# Charge and packing at an antibody interface with a Nudix hydrolase domain

A surface that mixes opposite charges with exposed rings poses a double problem: a binder must pair with the charges to repay their desolvation while fitting closely around the nonpolar groups. The site considered here, on a Nudix hydrolase domain-containing protein from Rhodobacterales, is such a surface.

Target sequence: MGRPISGAKLALFVGDRLATMLRDDGPNMKWPNYWDLPGGGWEEGETPLQCALRETQEELNLAIDPGIVRWGRDYGATSGNITWFFAAHVPAETAQDIALGDEGQAWDLMDVQTFLDHDMVVPLFKPRLRDYLAGVRSAEF

Starting antibody Fv: VH: QVQLQESGPGLVKPSQTLSLTCSFSGFSVSGSYFAAGWIRQPSGKGLEWLAHIYSPDRIYYNPSLKSRLTISKDTSKNQVSLKITSVTAADTAVYFCAHLNEAIIGFDYWGQGTLVTVSS VL: DIQMTQSTSSLSASVGDRVTITCRASQSIEFFLNWYQQKPGKAVKLLIYYTDDLQSGVPSRFSGSGSGTDYTLTISSLQQEDFATYFCQQKNPRTGTFGQGTKLEIK

A model of the two together, with the target as the first chain:
């Protein structure tokens, strides 16, 4: 049985650059060796925002104040479940606190245009990031 | 409403260059995430991917045909073009253009195709 | 170069049948596998992308599965409008090799 919310992602701007993670390699893993955004699968009892921030803490060792997240939208997955995509900005100095968690091969701060043009970025996030950059209205969350 | 329309010469003589255009409506060819490709189908045979283009710097060709293919965008006409040099009878096919959805990595809208016959 | 093989070129079935169409890659393609439907006189239609994701507007009786080199398209209860030719395609950002096609015909 699918959950009504399948997961959440965070477009985290550290200064002018986007925090990204290189996904693990494996024969049965989807998007192996692709650059990903912090986030992941929903867990019962949390909001979509709590999901995105919990995953960000686990993956990049960053505790993001929910109060600074001012933009988010829900997107339909092909399965009929909902995924959320949030955007937030932190000072460039926050980079000093980033540490890779137990998953992923690496992290990087990537220029936004580099992310959008990169063949090895999980492609589903590109139109969602473009919505944010174009000023599409946030949903309530 | 998205519409794609192929335009081609119909008949081409061997050794000439085949030029095809695809006109888009409902998408802007100049959009930052616009992508498109060309696929062909010889009579009674399967589909053969030829090329696709994301941007002038992100172009990909079928390796078996790469030396003969050029794909390009014309943003002023909202068109995507394909050229195939030095054609032979083996290039006789229906030629399709298709929109390439970068987010899903799939050809989600196709034209109806245009027949090109290579004959002397 | 990656080769895609649909070993069955033609398949006969009746309305209501469960139909499975297979596709094999010459090497692992890491879930980069799409399925398309072609009918005479109609535009080619994307059904499934990235192994098992259903394209918008495609009926839920269509599903995909697979990993590594072996992939399948399943139609759970065949309808009259599903008689067509089905193509798999290995598709990542840089490549796009099609299989030969499987024609699904009325029994």
């Amino acid at each position: 049985m699918g959950r009504p919310i399948s997961g959440a992602k965070l477009a985290l701007f550290v200064g002018d650059r986007l925090a990204t993670m290189l996904r693990d390699d494996g024969p049965n893993m989807k998007w192996p060796n692709y650059w990903d955004l912090p986030g992941g699968g929903w867990e019962e009892g949390e909001t979509p925002l709590q999901c995105a921030l919990r995953e960000t803490q686990e993956e990049l060792n960053l505790a993001i104040d929910p109060g600074i997240v001012r933009w988010g939208r829900d997107y339909g997955a092909t399965s009929g479940n909902i995924t959320w995509f949030f955007a937030a900005h932190v000072p460039a100095e926050t980079a000093q606190d980033i540490a890779l968690g137990d998953e992923g091969q690496a992290w990087d701060l990537m220029d936004v245009q580099t992310f959008l043009d990169h063949d090895m970025v999980v492609p589903l996030f590109k139109p969602r990031l473009r919505d944010y950059l174009a000023g599409v209205r946030s949903a309530e969350f | 409403q998205v519409q794609l329309q192929e335009s081609g010469p119909g008949l081409v003589k061997p050794s000439q260059t085949l030029s095809l255009t695809c006109s888009f409506s409902g998408f802007s060819v100049s959009g930052s995430y616009f992508a498109a490709g060309w696929i062909r189908q010889p009579s009674g045979k399967g589909l053969e991917w030829l090329a696709h283009i994301y941007s002038p710097d992100r172009i990909y060709y079928n390796p078996s045909l790469k030396s003969r293919l050029t794909i390009s965008k014309d943003t002023s006409k909202n068109q995507v073009s394909l050229k195939i040099t030095s054609v032979t009878a083996a290039d006789t096919a229906v030629y399709f253009c298709a929109h390439l959805n970068e987010a899903i990595i799939g050809f989600d809208y196709w034209g109806q195709g245009t027949l090109v016959t290579v004959s002397s | 170069d990656i080769q895609m093989t649909q070993s069955t070129s033609s398949l006969s079935a009746s309305v209501g049948d469960r139909v499975t169409i297979t596709c094999r890659a010459s090497q692992s393609i890491e879930f980069f596998l799409n399925w398309y439907q072609q009918k005479p006189g109609k535009a080619v239609k994307l059904l499934i992308y990235y192994t098992d994701d259903l394209q918008s507007g495609v009926p839920s009786r269509f599903s995909g599965s697979g990993s590594g080199t072996d992939y399948t398209l399943t139609i759970s209860s065949l309808q009259q409008e599903d008689f067509a030719t089905y193509f798999c395609q290995q598709k990542n950002p840089r490549t796009g090799t099609f299989g030969q096609g499987t024609k699904l015909e009325i029994k």

Numbering is sequential along each chain. Binder residues carry the prefix HC (heavy chain) or LC (light chain), and unprefixed residues belong to the target. Every structure, and every gain, loss or lack of change, is estimated by computation rather than measured.

The HC faces helical Lys126, Pro127 and Arg130, the LC covers the loop around Lys30 and Trp31, and both reach Asp119. Each round mutates the parent, the best design so far.

## The basic helix and the Lys30 loop

Round 1 introduces HC E102S at a glutamate that forms salt bridges with Lys126 and Arg130. The predicted effect is strongly negative. No reliable pose emerges, plausibly because a short, neutral serine cannot compensate this basic patch.

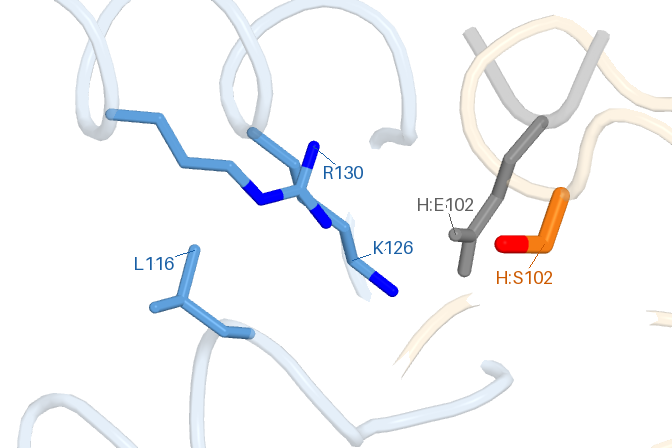
HC E102S beside Leu116, Lys126 and Arg130, with the old side chain gray, the new one orange and target residues blue. Here and below, any dashes link polar atoms that lie close in one sampled model; only those that persist from model to model count as bonds in the text.

Round 2 tests LC F31I/P93I, where the phenylalanine lies against Asn28, Met29 and Lys30 and the proline against Asp119. The pair comes out far behind in the prediction. The complex cannot be placed with confidence, and either lost ring packing or an altered loop shape could be responsible.

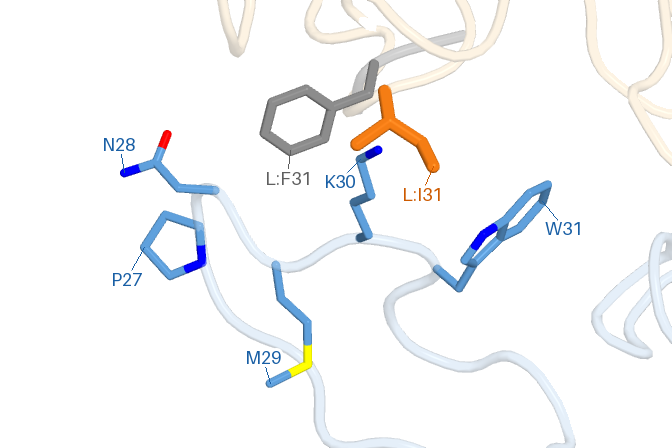
LC F31I beside the target loop from Pro27 to Trp31.

In round 3, LC Y50V replaces a tyrosine that rests on Lys30 and Trp31 and hydrogen-bonds to the Trp31 backbone. The modelled interaction gets stronger, and this design becomes the parent. Valine keeps the packing and makes a backbone hydrogen bond to Lys30, while LC Asp53 gains a salt bridge to Lys30 and LC Pro93 meets Tyr34. The smaller side chain probably lets the LC settle more closely.

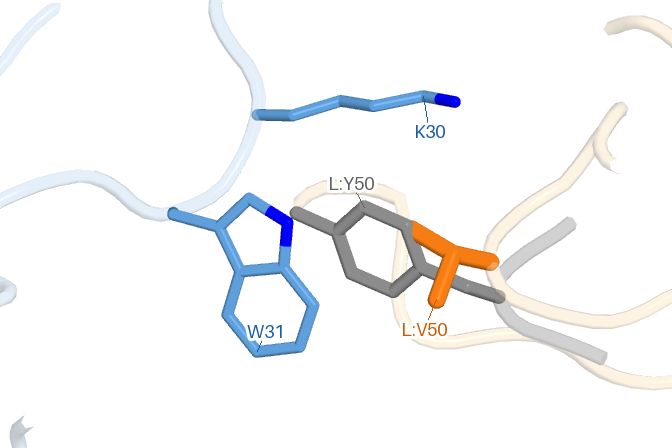
LC Y50V with Lys30 and Trp31.

Round 4 applies HC R58K/LC V50Y. The arginine bonds to the Asp117 backbone and pairs with Asp119, close to the like charge of Lys126; the valine contacts Lys30 and Trp31. Together the mutations are expected to hurt. Lysine retains only the Asp119 bridge, HC Tyr60 loses its hydrogen bond to Asp119, and LC packing on Pro32 and Tyr34 recedes. Undoing round 3 may suffice to explain the decline, so the lysine's share is uncertain.

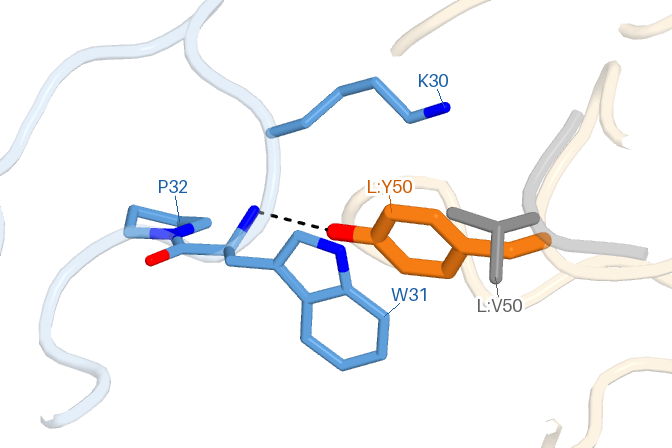
LC V50Y with Lys30, Trp31 and Pro32.

Round 5 makes HC A103L at an alanine that touches Pro127 and shares a main-chain hydrogen bond with Leu124. The modelled interaction gets much weaker. With no dependable pose to inspect, the likeliest inference is that leucine has no room against the helix.

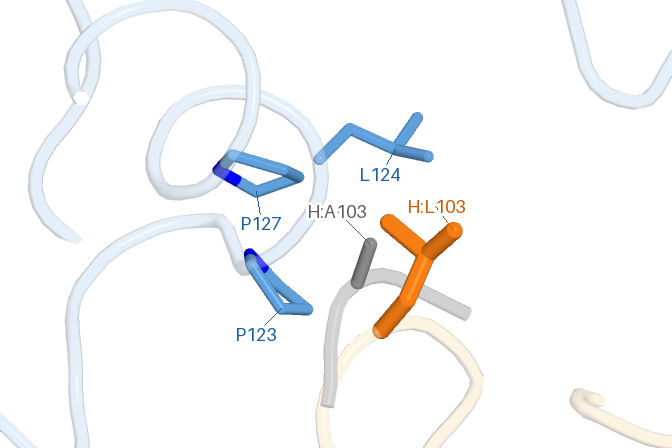
HC A103L near Pro123, Leu124 and Pro127.

Round 6 tests LC F31I alone, replacing the ring that spans Asn28, Met29 and Lys30. The predicted effect is large and negative. Isoleucine reaches only Lys30, and LC Pro93 leaves Tyr34; new contacts with Arg130, Thr78 and Asp119 do not compensate. A branched aliphatic group apparently cannot cover this loop as a flat ring does.

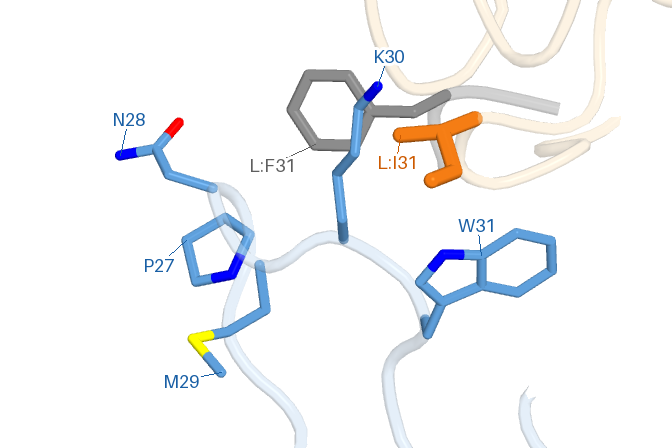
LC F31I against Asn28, Met29, Lys30 and their neighbours.

## Around Pro32, Tyr34 and Asp119

Round 7 introduces LC E30Q/T51A. The glutamate leans on Pro32, while the threonine has no persistent target contact. The pair comes out ahead in the prediction and is carried forward. Glutamine still touches Pro32 and alanine makes no lasting contact, so the contacts do not explain the gain. Removing a charge near Asp25 might contribute, but neither mutation is isolated.

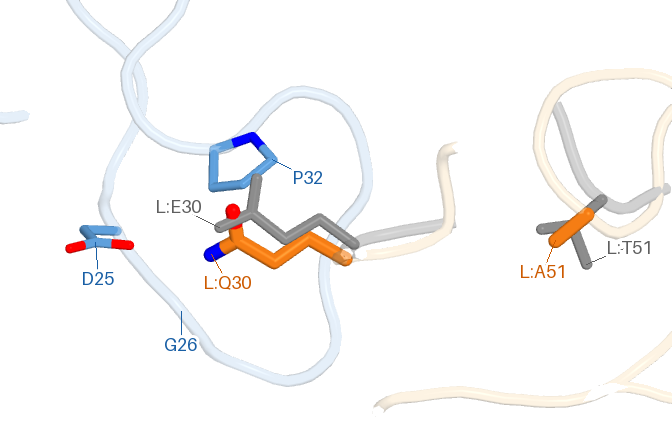
LC E30Q/T51A with Asp25, Gly26 and Pro32.

In round 8, HC F34L/LC F32H replaces an HC ring without stable target contact and an LC ring lying against Trp31 and Tyr34. The combination is expected to help, and both mutations enter the parent. Histidine keeps the same aromatic partners, and leucine gains none. A smaller, more polar ring evidently fits, although the source of the benefit is unresolved.

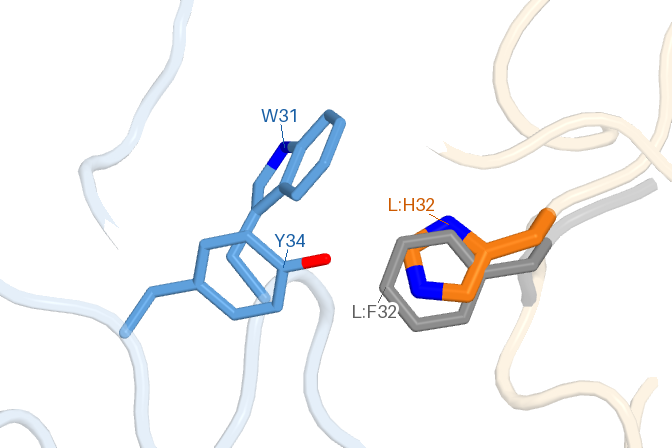
LC F32H beside Trp31 and Tyr34.

Round 9 tries HC R58K/LC D53S, changing the arginine that engages Asp117 and Asp119 and the aspartate paired with Lys30. This design comes out behind in the prediction. Lysine preserves the arginine's contacts, but serine only grazes Lys30. The backbone hydrogen bonds from LC Val50 to Lys30 and from HC Ala103 to Leu124 disappear, as does the bridge from HC Glu102 to Lys126. A looser hold on Lys30 is a plausible cause, though a cost from the lysine cannot be excluded.

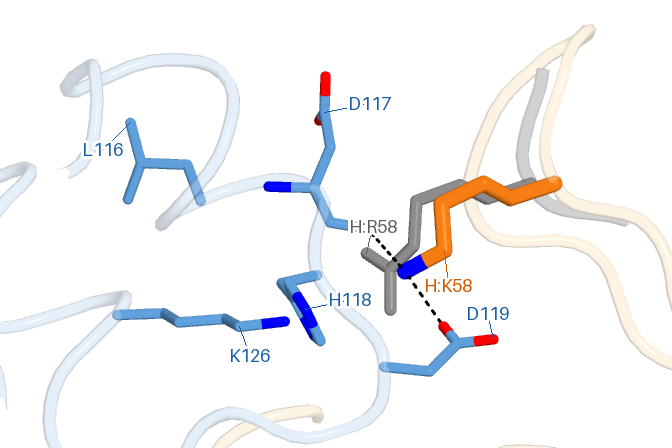
HC R58K with Asp117, Asp119, Lys126 and nearby residues.

## CDR-H3 and the rim of the site

Round 10 makes HC I104T at a CDR-H3 position with no sustained target contact. The predicted effect is positive, and the mutation is retained. Threonine also stays off the target, while HC Glu102 gains packing on Pro127 but loses its Lys126 bridge, and HC Ala103 loses its hydrogen bond to Leu124. The lost bonds therefore seem dispensable, and the benefit may arise indirectly through loop conformation.

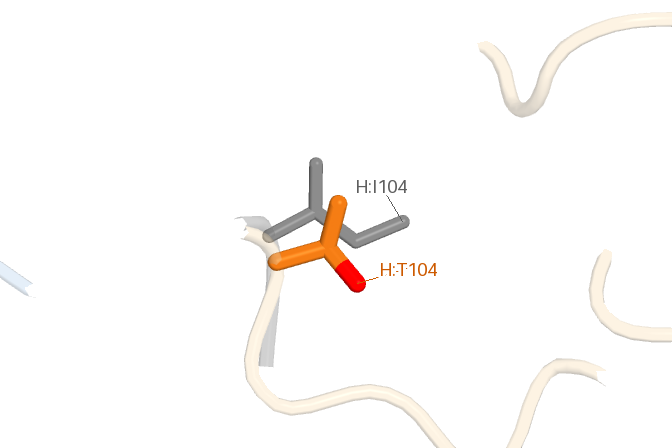
HC I104T, with no target residue close enough to be drawn.

Round 11 applies HC Y33S/LC Q30Y, where the tyrosine lies along Arg130 and the glutamine touches Pro32. The modelled interaction gets weaker. The new LC tyrosine reaches Pro27 as well as Pro32, but serine scarcely meets Arg130 and HC Glu102 slips off Pro127. Packing lost at the helix may outweigh that gained at the loop.

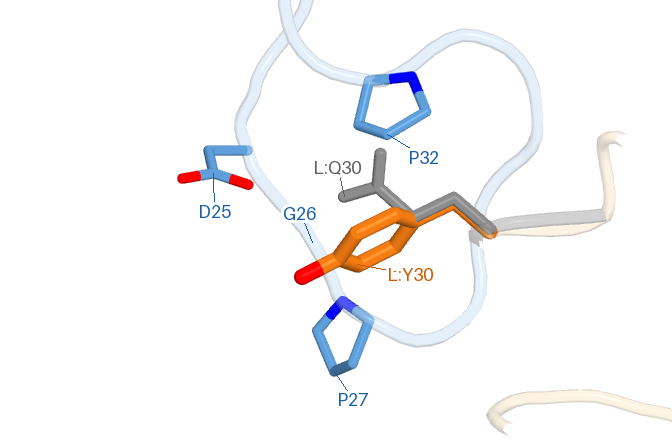
LC Q30Y near Asp25, Gly26, Pro27 and Pro32.

In round 12, HC N101D replaces an asparagine that makes no regular contact with the target. The prediction is essentially unchanged, and the parent stays. HC Glu102 adds packing against Arg130, but the aspartate finds no target partner, which may be why its charge brings no benefit.

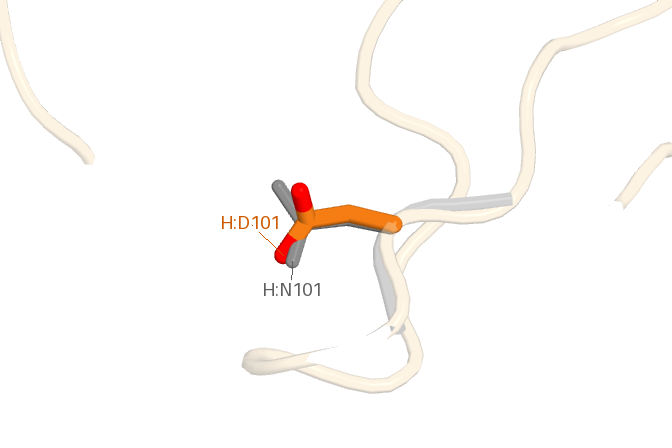
HC N101D, with no target residue within drawing distance.

Round 13 tests LC Y49H at a framework tyrosine that just brushes Thr78. The design comes out level in the prediction and is not adopted. Histidine sits more fully against Thr78, suggesting that this peripheral contact carries little weight.

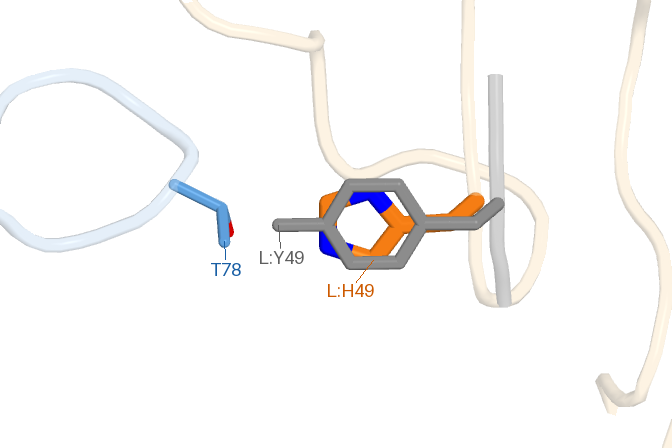
LC Y49H beside Thr78.

## Contacts of CDR-L1, CDR-H1 and CDR-L3

Round 14 introduces LC F31E at the ring covering Asn28, Met29 and Lys30. The mutation is expected to hurt. Glutamate makes only glancing contact with Asn28 and Lys30 and forms no salt bridge. As with isoleucine, the likely cost is the loss of a broad packing face.

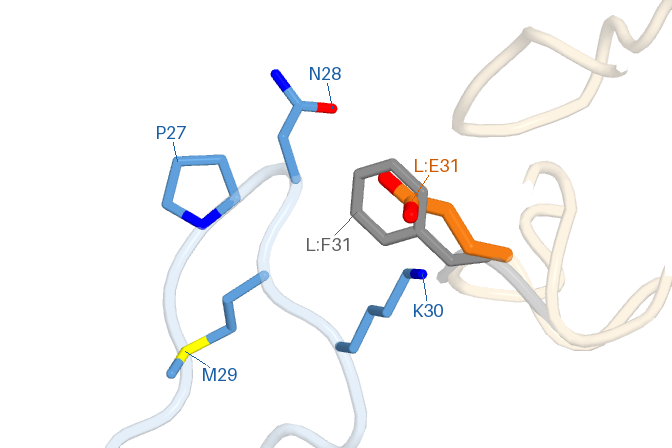
LC F31E with Pro27, Asn28, Met29 and Lys30.

Round 15 makes HC Y33L at the tyrosine resting on Arg130. The predicted effect is neutral, so the parent keeps tyrosine. Leucine maintains the contact, which suggests that nonpolar bulk against the arginine is enough and aromaticity is optional.

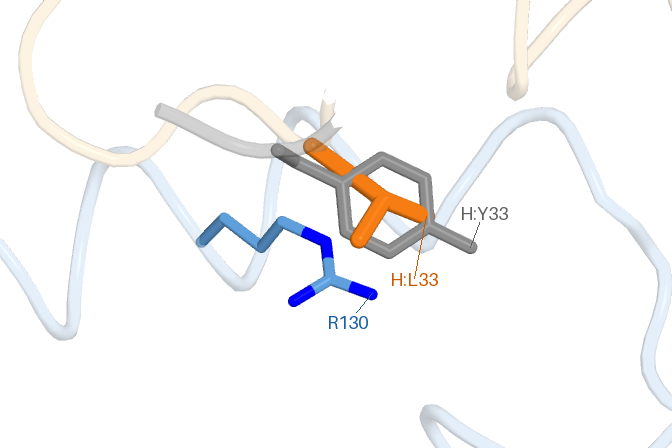
HC Y33L against Arg130.

In round 16, LC R94S replaces an arginine that both packs against Asp119 and forms a salt bridge with it. The modelled interaction holds about steady, and the parent is unchanged. Serine hardly reaches Asp119, but the bridge may be redundant, since HC Arg58 and HC Tyr60 also engage that residue.

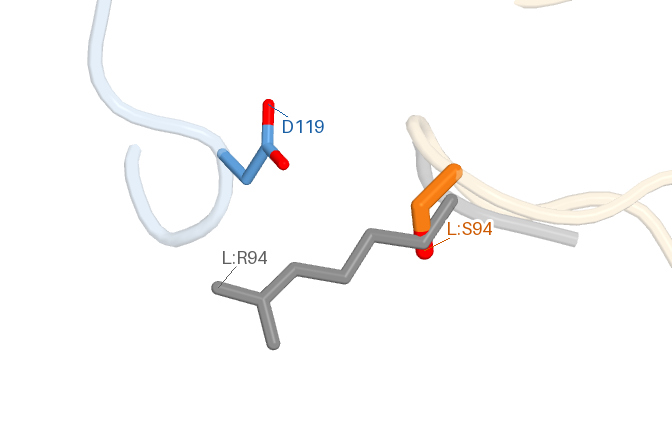
LC R94S beside Asp119.

## The interface as a whole

The best design carries HC F34L/I104T and LC E30Q/F32H/Y50V/T51A. It comes out far ahead of the starting antibody in the prediction, with a confidently modelled interface.

Final sequence: VH: QVQLQESGPGLVKPSQTLSLTCSFSGFSVSGSYLAAGWIRQPSGKGLEWLAHIYSPDRIYYNPSLKSRLTISKDTSKNQVSLKITSVTAADTAVYFCAHLNEATIGFDYWGQGTLVTVSS VL: DIQMTQSTSSLSASVGDRVTITCRASQSIQFHLNWYQQKPGKAVKLLIYVADDLQSGVPSRFSGSGSGTDYTLTISSLQQEDFATYFCQQKNPRTGTFGQGTKLEIK

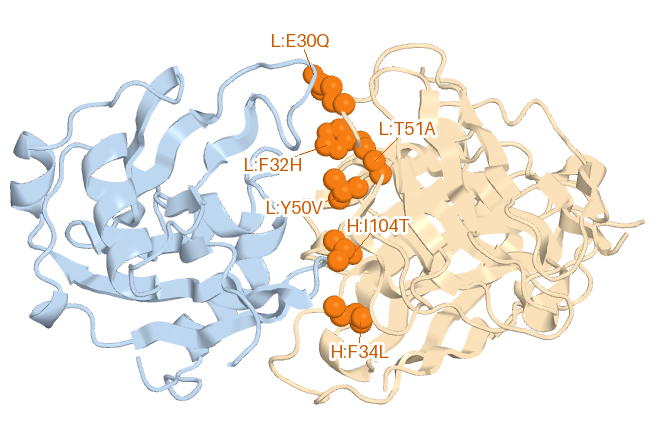
The final complex, with the target pale blue, the binder pale orange and side chains that differ from the start as orange spheres.

At the helix, the predictions favor glutamate at HC 102 paired with Arg130, a small residue at HC 103 against Leu124 and Pro127, and tyrosine or leucine at HC 33. At the target loop, they favor a broad aromatic ring at LC 31, compact valine at LC 50, and aspartates at LC 52 and LC 53 around Lys30, although neither aspartate is tested alone. Histidine suits LC 32 beside Trp31 and Tyr34. Asp119 remains engaged by HC Arg58 and HC Tyr60, whereas the charge at LC 94 appears optional.

The changes most clearly disfavored are removing the carboxylate at HC 102, enlarging HC 103 and giving up the ring at LC 31. Adding a charge without a partner, or extra packing on Thr78, brings no predicted gain.